# Binding a TerB family protein: side-chain chemistry at a mixed surface

This site on a TerB family tellurite resistance protein posed a problem of mixed chemistry: leucines, methionines and aromatic rings lay among acidic and basic side chains. A binder had to cover nonpolar surface without stranding charges away from water or a partner. All structures and outcomes here were computed, not measured.

Target: MLRSFRNFLNEYLLPAAAEETADAHEHRLRLATAALLMEMTRADFAEQPVEREHVLTLLAREFGLSSQEAARLAELGAEQAHAAVSLYEFTAAIDTSLATADKIRIIEMLWQVAYADGALDKYEEHLLRKLADLLHLSHRQLLQAKHRVLEAHGQAG

Starting binder, 91 residues with three helices at the interface: DDDDDDDFDADDDDGDFFKFKRRFKRKKKKALKIVQKKKNLSDEEVKKIKKKIRVIFRIIKGLLKKHKDDKKAEQLLIALLILIAFILMSI

Each mutant was made from, and compared with, the reference, meaning the best design up to that point.

## 1. K51Q/K52R/I56A

Consider K51Q/K52R/I56A, which improved predicted binding and became the reference. In helix 2, R52 kept the lysine's contact with target F63 and added a hydrogen bond to the backbone of target E62, despite lying near the like charge of target R30. A56 largely withdrew from target L37, while Q51, like the lysine before it, only grazed E62. The new bond may have helped, but no substitution was tested alone.

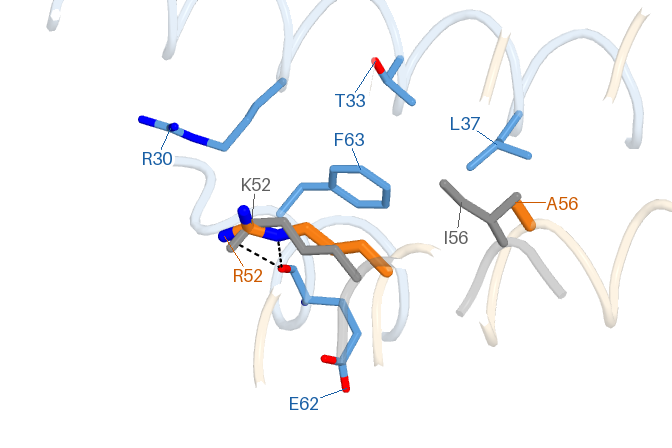
K52R and I56A near target R30, L37, E62 and F63, with old side chains gray, new ones orange and target residues blue. The close-ups each come from a single predicted structure, whose polar contacts are dashed; a bond that most other predictions lack is treated as absent in the text.

## 2. I59L/L76K/I87N

After I59L/L76K/I87N, predicted affinity was far lower, and no reliable pose emerged. Binder I59 had rested against target L37 and T41, and binder I87 against target T33 and F63, whereas binder L76 had only brushed target M40. Putting two polar side chains into helix 3 was plausibly costly.

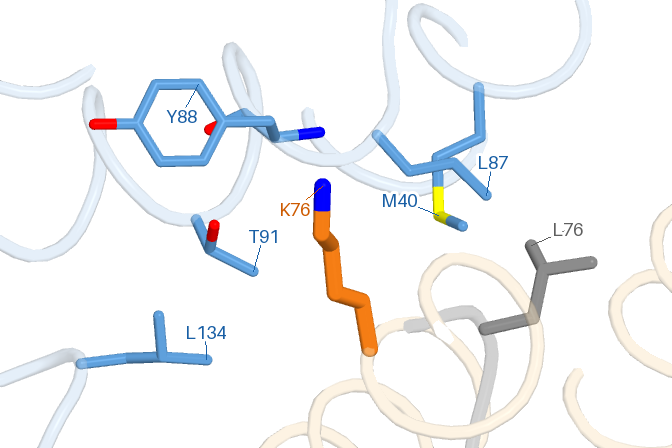
L76K near target M40, L87 and Y88, with the mutant laid onto the earlier design's pose.

## 3. L63R/Q75D

For L63R/Q75D, the model expected binding to rise, and both substitutions were carried forward. Binder R63 still lay against target M40 but also hydrogen-bonded to the backbones of target M40 and V85. Binder D75 stayed on target L87 and formed a salt bridge with target K130. Each new charge thus found a partner without sacrificing packing, a likely reason for the gain.

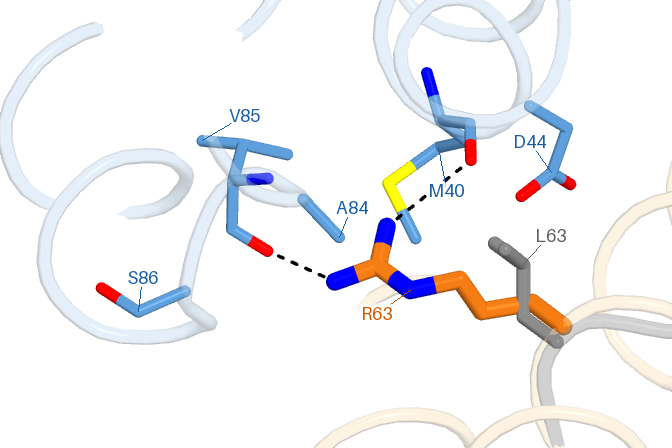
L63R beside target M40, D44 and V85.

## 4. R23K/K27L/V55P

The R23K/K27L/V55P mutant's affinity was estimated to be lower than the reference's. Binder K23 preserved the salt bridge to target D121, but leucine at 27 could not replace the lysine's bridges to target D117 and E124 or its backbone hydrogen bonds to target A114 and A119. Binder P55 lost contact with target E62 and, lacking an amide hydrogen, may have strained helix 2.

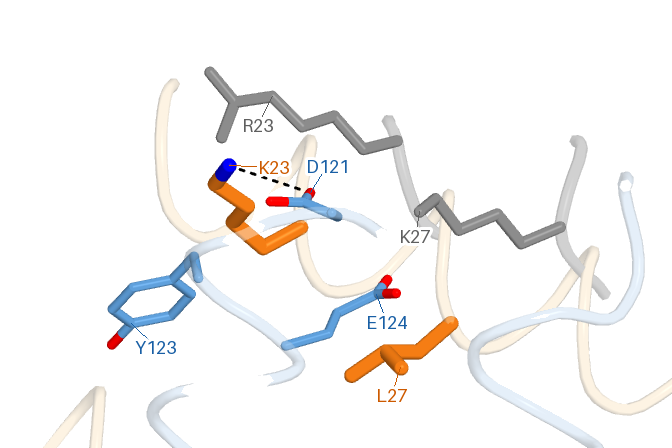
K27L and R23K near target D121, Y123 and E124, with the old binder laid onto the new pose.

## 5. R52Y/H67R

Summary for R52Y/H67R: a large predicted setback. Binder Y52 still touched target E62 and F63 but lacked the arginine's backbone hydrogen bond. In the binder's loop, H67 had scarcely reached target A84, and R67 found no lasting partner. The missing bond was one candidate cause, although the contact changes seemed modest for such a fall.

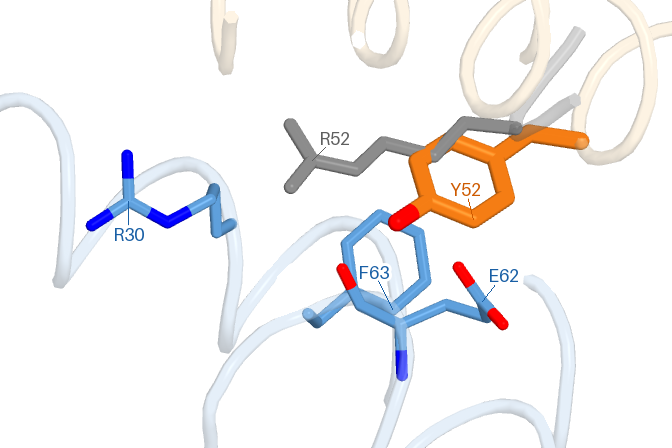
R52Y beside target R30, E62 and F63.

## 6. D16Y/R63I

With D16Y/R63I present, the binder's predicted hold stayed about the same, so the reference was retained. Binder residue 16 touched target Y123 before and after. Binder I63 kept the packing on target M40 but gave up both backbone hydrogen bonds. Either those bonds were dispensable or something compensated, perhaps the new hydrogen bond from binder E74 to Y123.

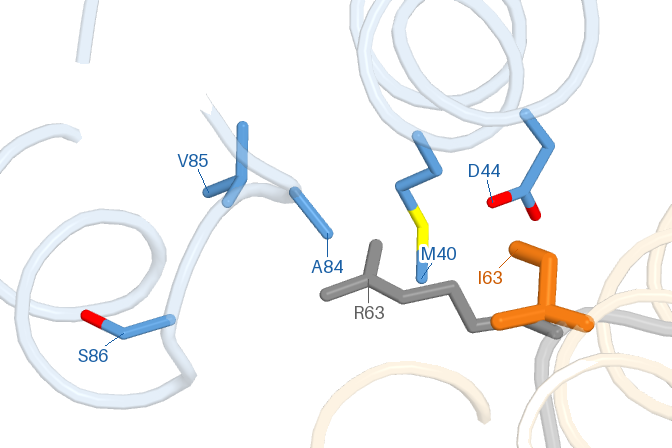
R63I beside target M40, D44 and V85.

## 7. R63M/L77N/F86W

Consider R63M/L77N/F86W, which greatly weakened predicted binding. Binder M63 lost the arginine's hydrogen bonds, though the previous mutant had tolerated that. Binder N77 exchanged packing on target Y123 and L127 for a hydrogen bond to Y123. Binder W86 reached target L9, L13 and A32 but left T33 and L98. Lost nonpolar cover at 77 or excess bulk at 86 could have been responsible.

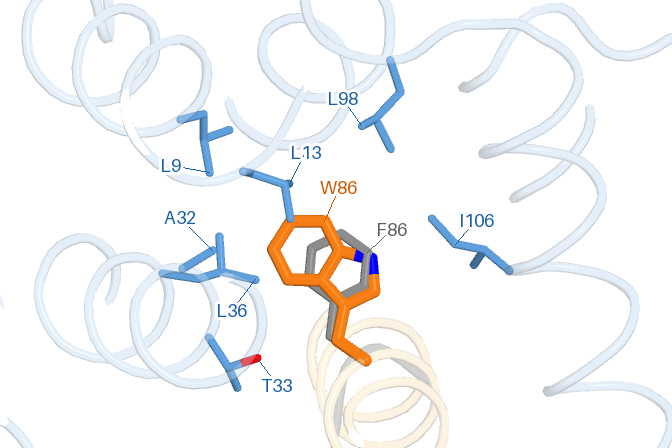
F86W among target L9, L13, A32, T33, L36, L98 and I106.

## 8. R52Y/L77H/I87W

After R52Y/L77H/I87W, computed affinity was much lower. Binder Y52 again lacked the bond to the backbone of target E62. Binder H77 hydrogen-bonded to target Y123 but lost L127, and binder W87 shifted from target T33 and F63 to L29. All three positions had also changed in earlier poor mutants, so blame could not be apportioned.

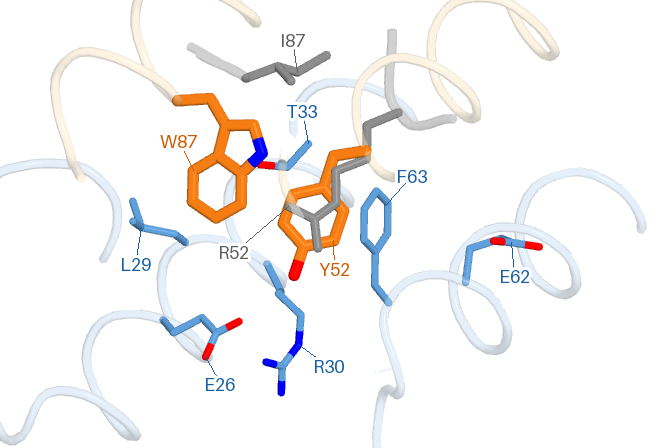
R52Y and I87W near target L29, R30, T33, E62 and F63.

## 9. Q51E/A85R

For Q51E/A85R, the model expected binding to fall steeply and could not place the binder with confidence. Binder A85 had nestled among target I106, M109 and L110, a nonpolar spot probably ill suited to a long, charged arginine. Binder Q51 had been only lightly in touch with target E62, though glutamate there could have added repulsion.

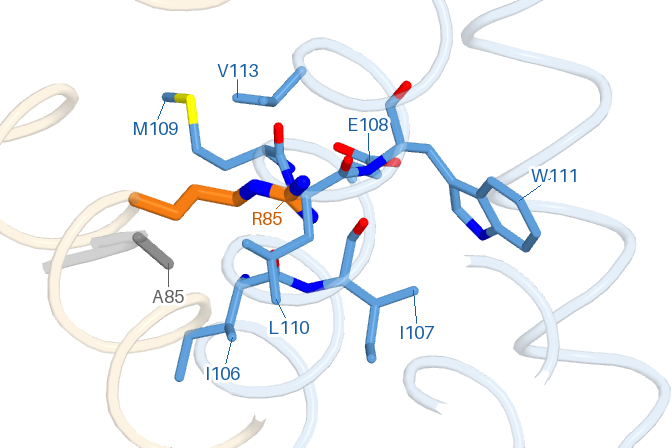
A85R near target I106, M109 and L110, with the mutant laid onto the earlier design's pose.

## 10. L81T/M89F

The L81T/M89F mutant's estimated affinity fell below that of the reference. In helix 3, the shorter, more polar T81 kept target L110 but lost L127. Binder M89 had spanned target L29, R105, I106 and M109, whereas F89 met only M109. A rigid ring apparently could not follow this surface as flexible methionine had.

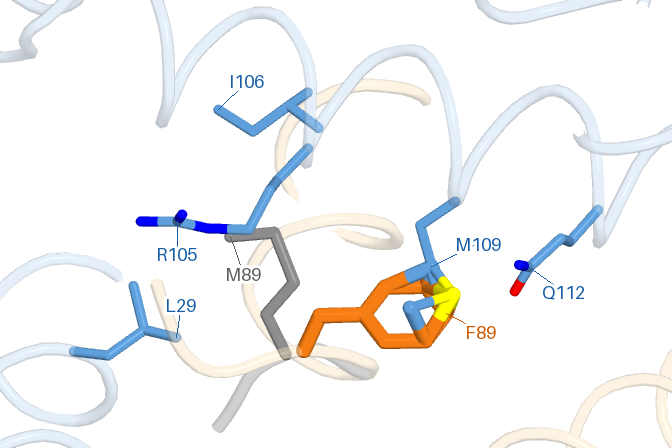
M89F near target L29, R105, I106 and M109.

## 11. R23F/R63L

Summary for R23F/R63L: a predicted setback. Binder F23 forfeited the salt bridge to target D121 and merely skimmed target E124. Binder L63 retained target M40 without the backbone hydrogen bonds. Polar contacts were therefore surrendered at two places with little new packing in return, which may explain the decline.

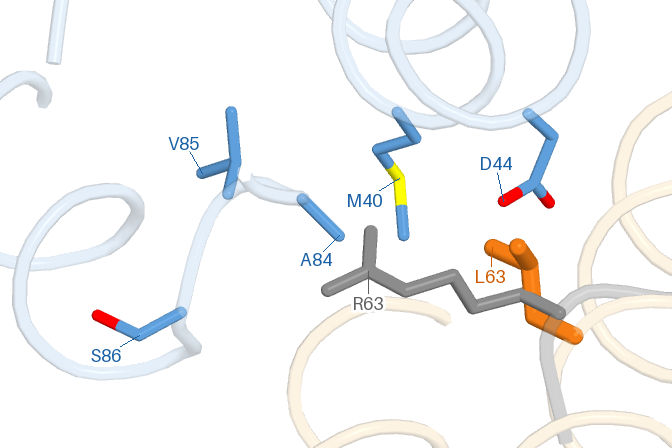
R63L beside target M40, D44 and V85.

## 12. I78F/A79V/M89K

With I78F/A79V/M89K present, the modelled hold loosened sharply, leaving no trustworthy pose. Binder I78 had fitted among target L87, L127, K130 and L131, and binder A79 against target F90, so larger nonpolar replacements may have crowded the fit. Binder K89 brought a positive charge to where methionine had touched target R105 and I106.

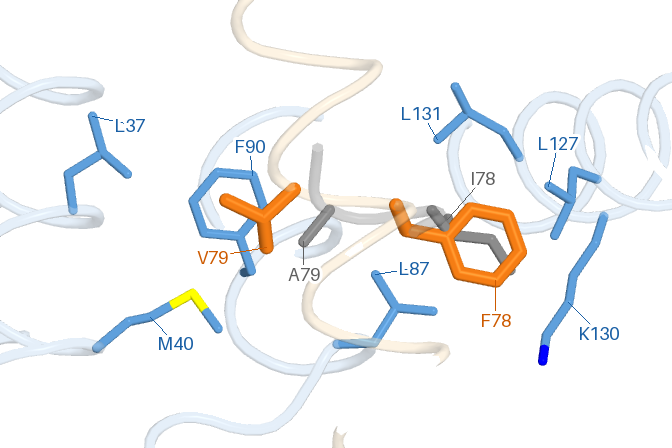
I78F and A79V among target M40, L87, F90, L127 and L131.

## 13. R52K/L83T

Consider R52K/L83T, which reduced predicted binding. Binder K52 kept the charge and the packing on target E62 and F63, but not the backbone hydrogen bond. Binder T83 reached only target L37, where leucine had also covered L36 and F90. Either loss could have mattered.

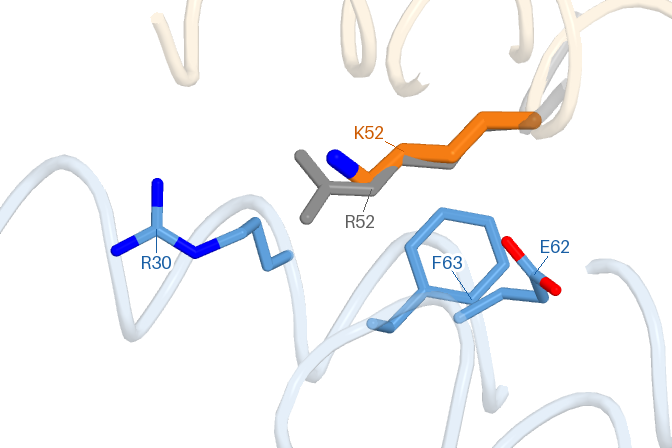
R52K beside target R30, E62 and F63.

## 14. R23Y/L77V/A85V

After R23Y/L77V/A85V, predicted affinity was lower. Binder Y23 traded the salt bridge with target D121 for a hydrogen bond to target E124. Binder V85 kept alanine's partners, target I106, M109 and L110, and gained none. Binder V77 hardly reached target Y123 and L127, suggesting that this position needed leucine's length as well as its nonpolar character.

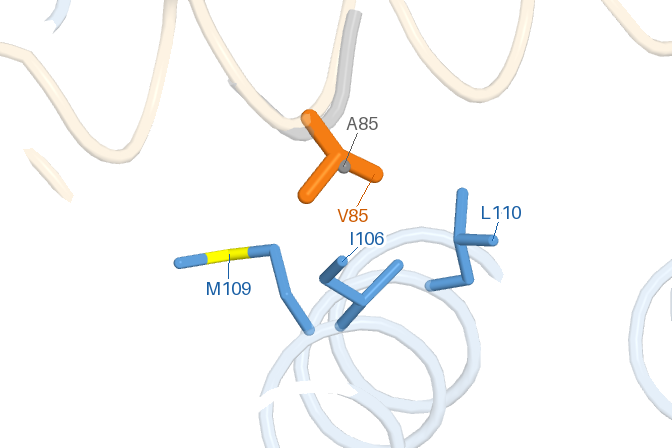
A85V against target I106, M109 and L110.

## 15. R23F/K37S/A79K

For R23F/K37S/A79K, the model expected stronger binding, and this mutant became the reference. Binder F23 again lost the bridge to target D121, but unlike in mutant 11 it lay against target Y123, E124 and L127, while binder R26 took up D121. Binder K79 kept target F90, extended over M40 and L87, and hydrogen-bonded to the backbone of target V85. Lysine's hydrocarbon stem and polar tip seemingly both found a use. Binder residue 37 made no persistent contact in either form, and no single substitution could be credited.

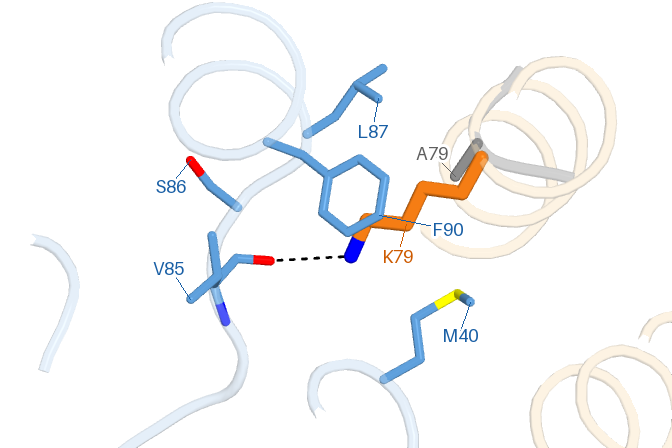
A79K among target M40, V85, L87 and F90.

## 16. D16P/L80I

The D16P/L80I mutant was estimated to bind less well than the reference. Neither binder position touched the target consistently, before or after. Binder R26 lost its hydrogen bond to the backbone of target A119, but the contacts did not clearly explain the result.

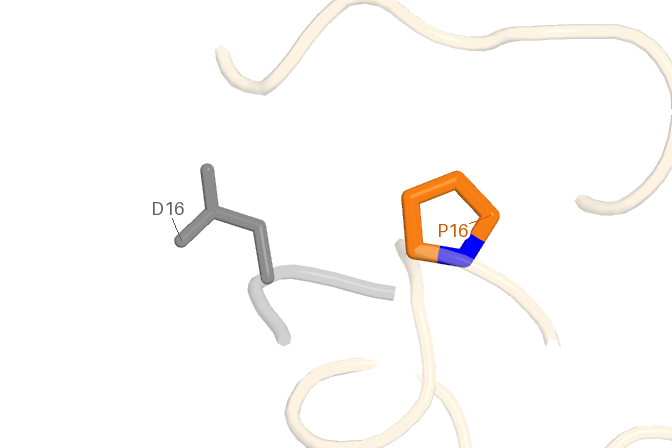
D16P, with the old binder laid onto the new pose and no target residue close enough to be drawn.

## What the predictions favored

Mutant 15 was the best design overall, with a confidently modelled interface and predicted binding far stronger than at the start. It carried R23F/K37S/K51Q/K52R/I56A/L63R/Q75D/A79K.

Final binder: DDDDDDDFDADDDDGDFFKFKRFFKRKKKKALKIVQSKKNLSDEEVKKIKQRIRVAFRIIKGRLKKHKDDKKAEDLLIKLLILIAFILMSI

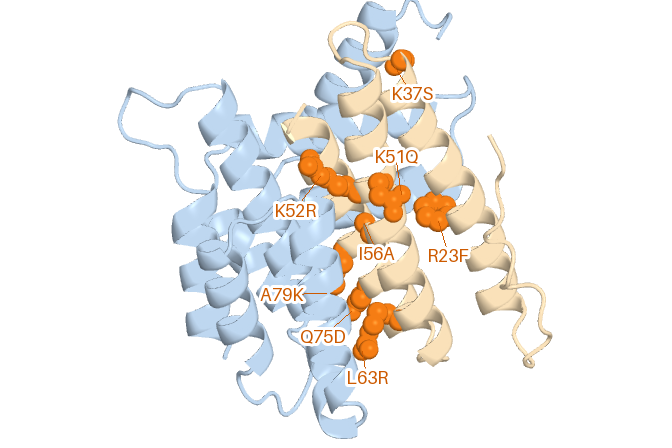
The whole final complex, with the target pale blue, the binder pale orange and side chains that differ from the start as orange spheres.

Because substitutions always came in groups, the preferences at single positions remained inferences. The predictions favored a closely fitted nonpolar face on binder helix 3. L77, I78, L81 and I82 covered the target patch around L110, L127 and L131, while L83, F86 and I87 covered that around T33, L36 and L37. Small A85 and flexible M89 sat against target I106.

Around this core, they favored charged side chains with partners. Binder R26, K27 and K30 met the acidic target D117, D121 and E124, and binder E74 met target K130. Binder R52 and K79 combined packing with bonds to the target backbone, as did R63, although isoleucine was tolerated there in one mutant. Binder F23 appeared useful only when its ring was seated on the target and R26 supplied the displaced salt bridge.

The changes to avoid were shortening the core leucines, swapping core residues for larger rings or polar groups, and removing the bonding side chains at binder positions 27 and 52. Every mutant with such a change was predicted to bind less well.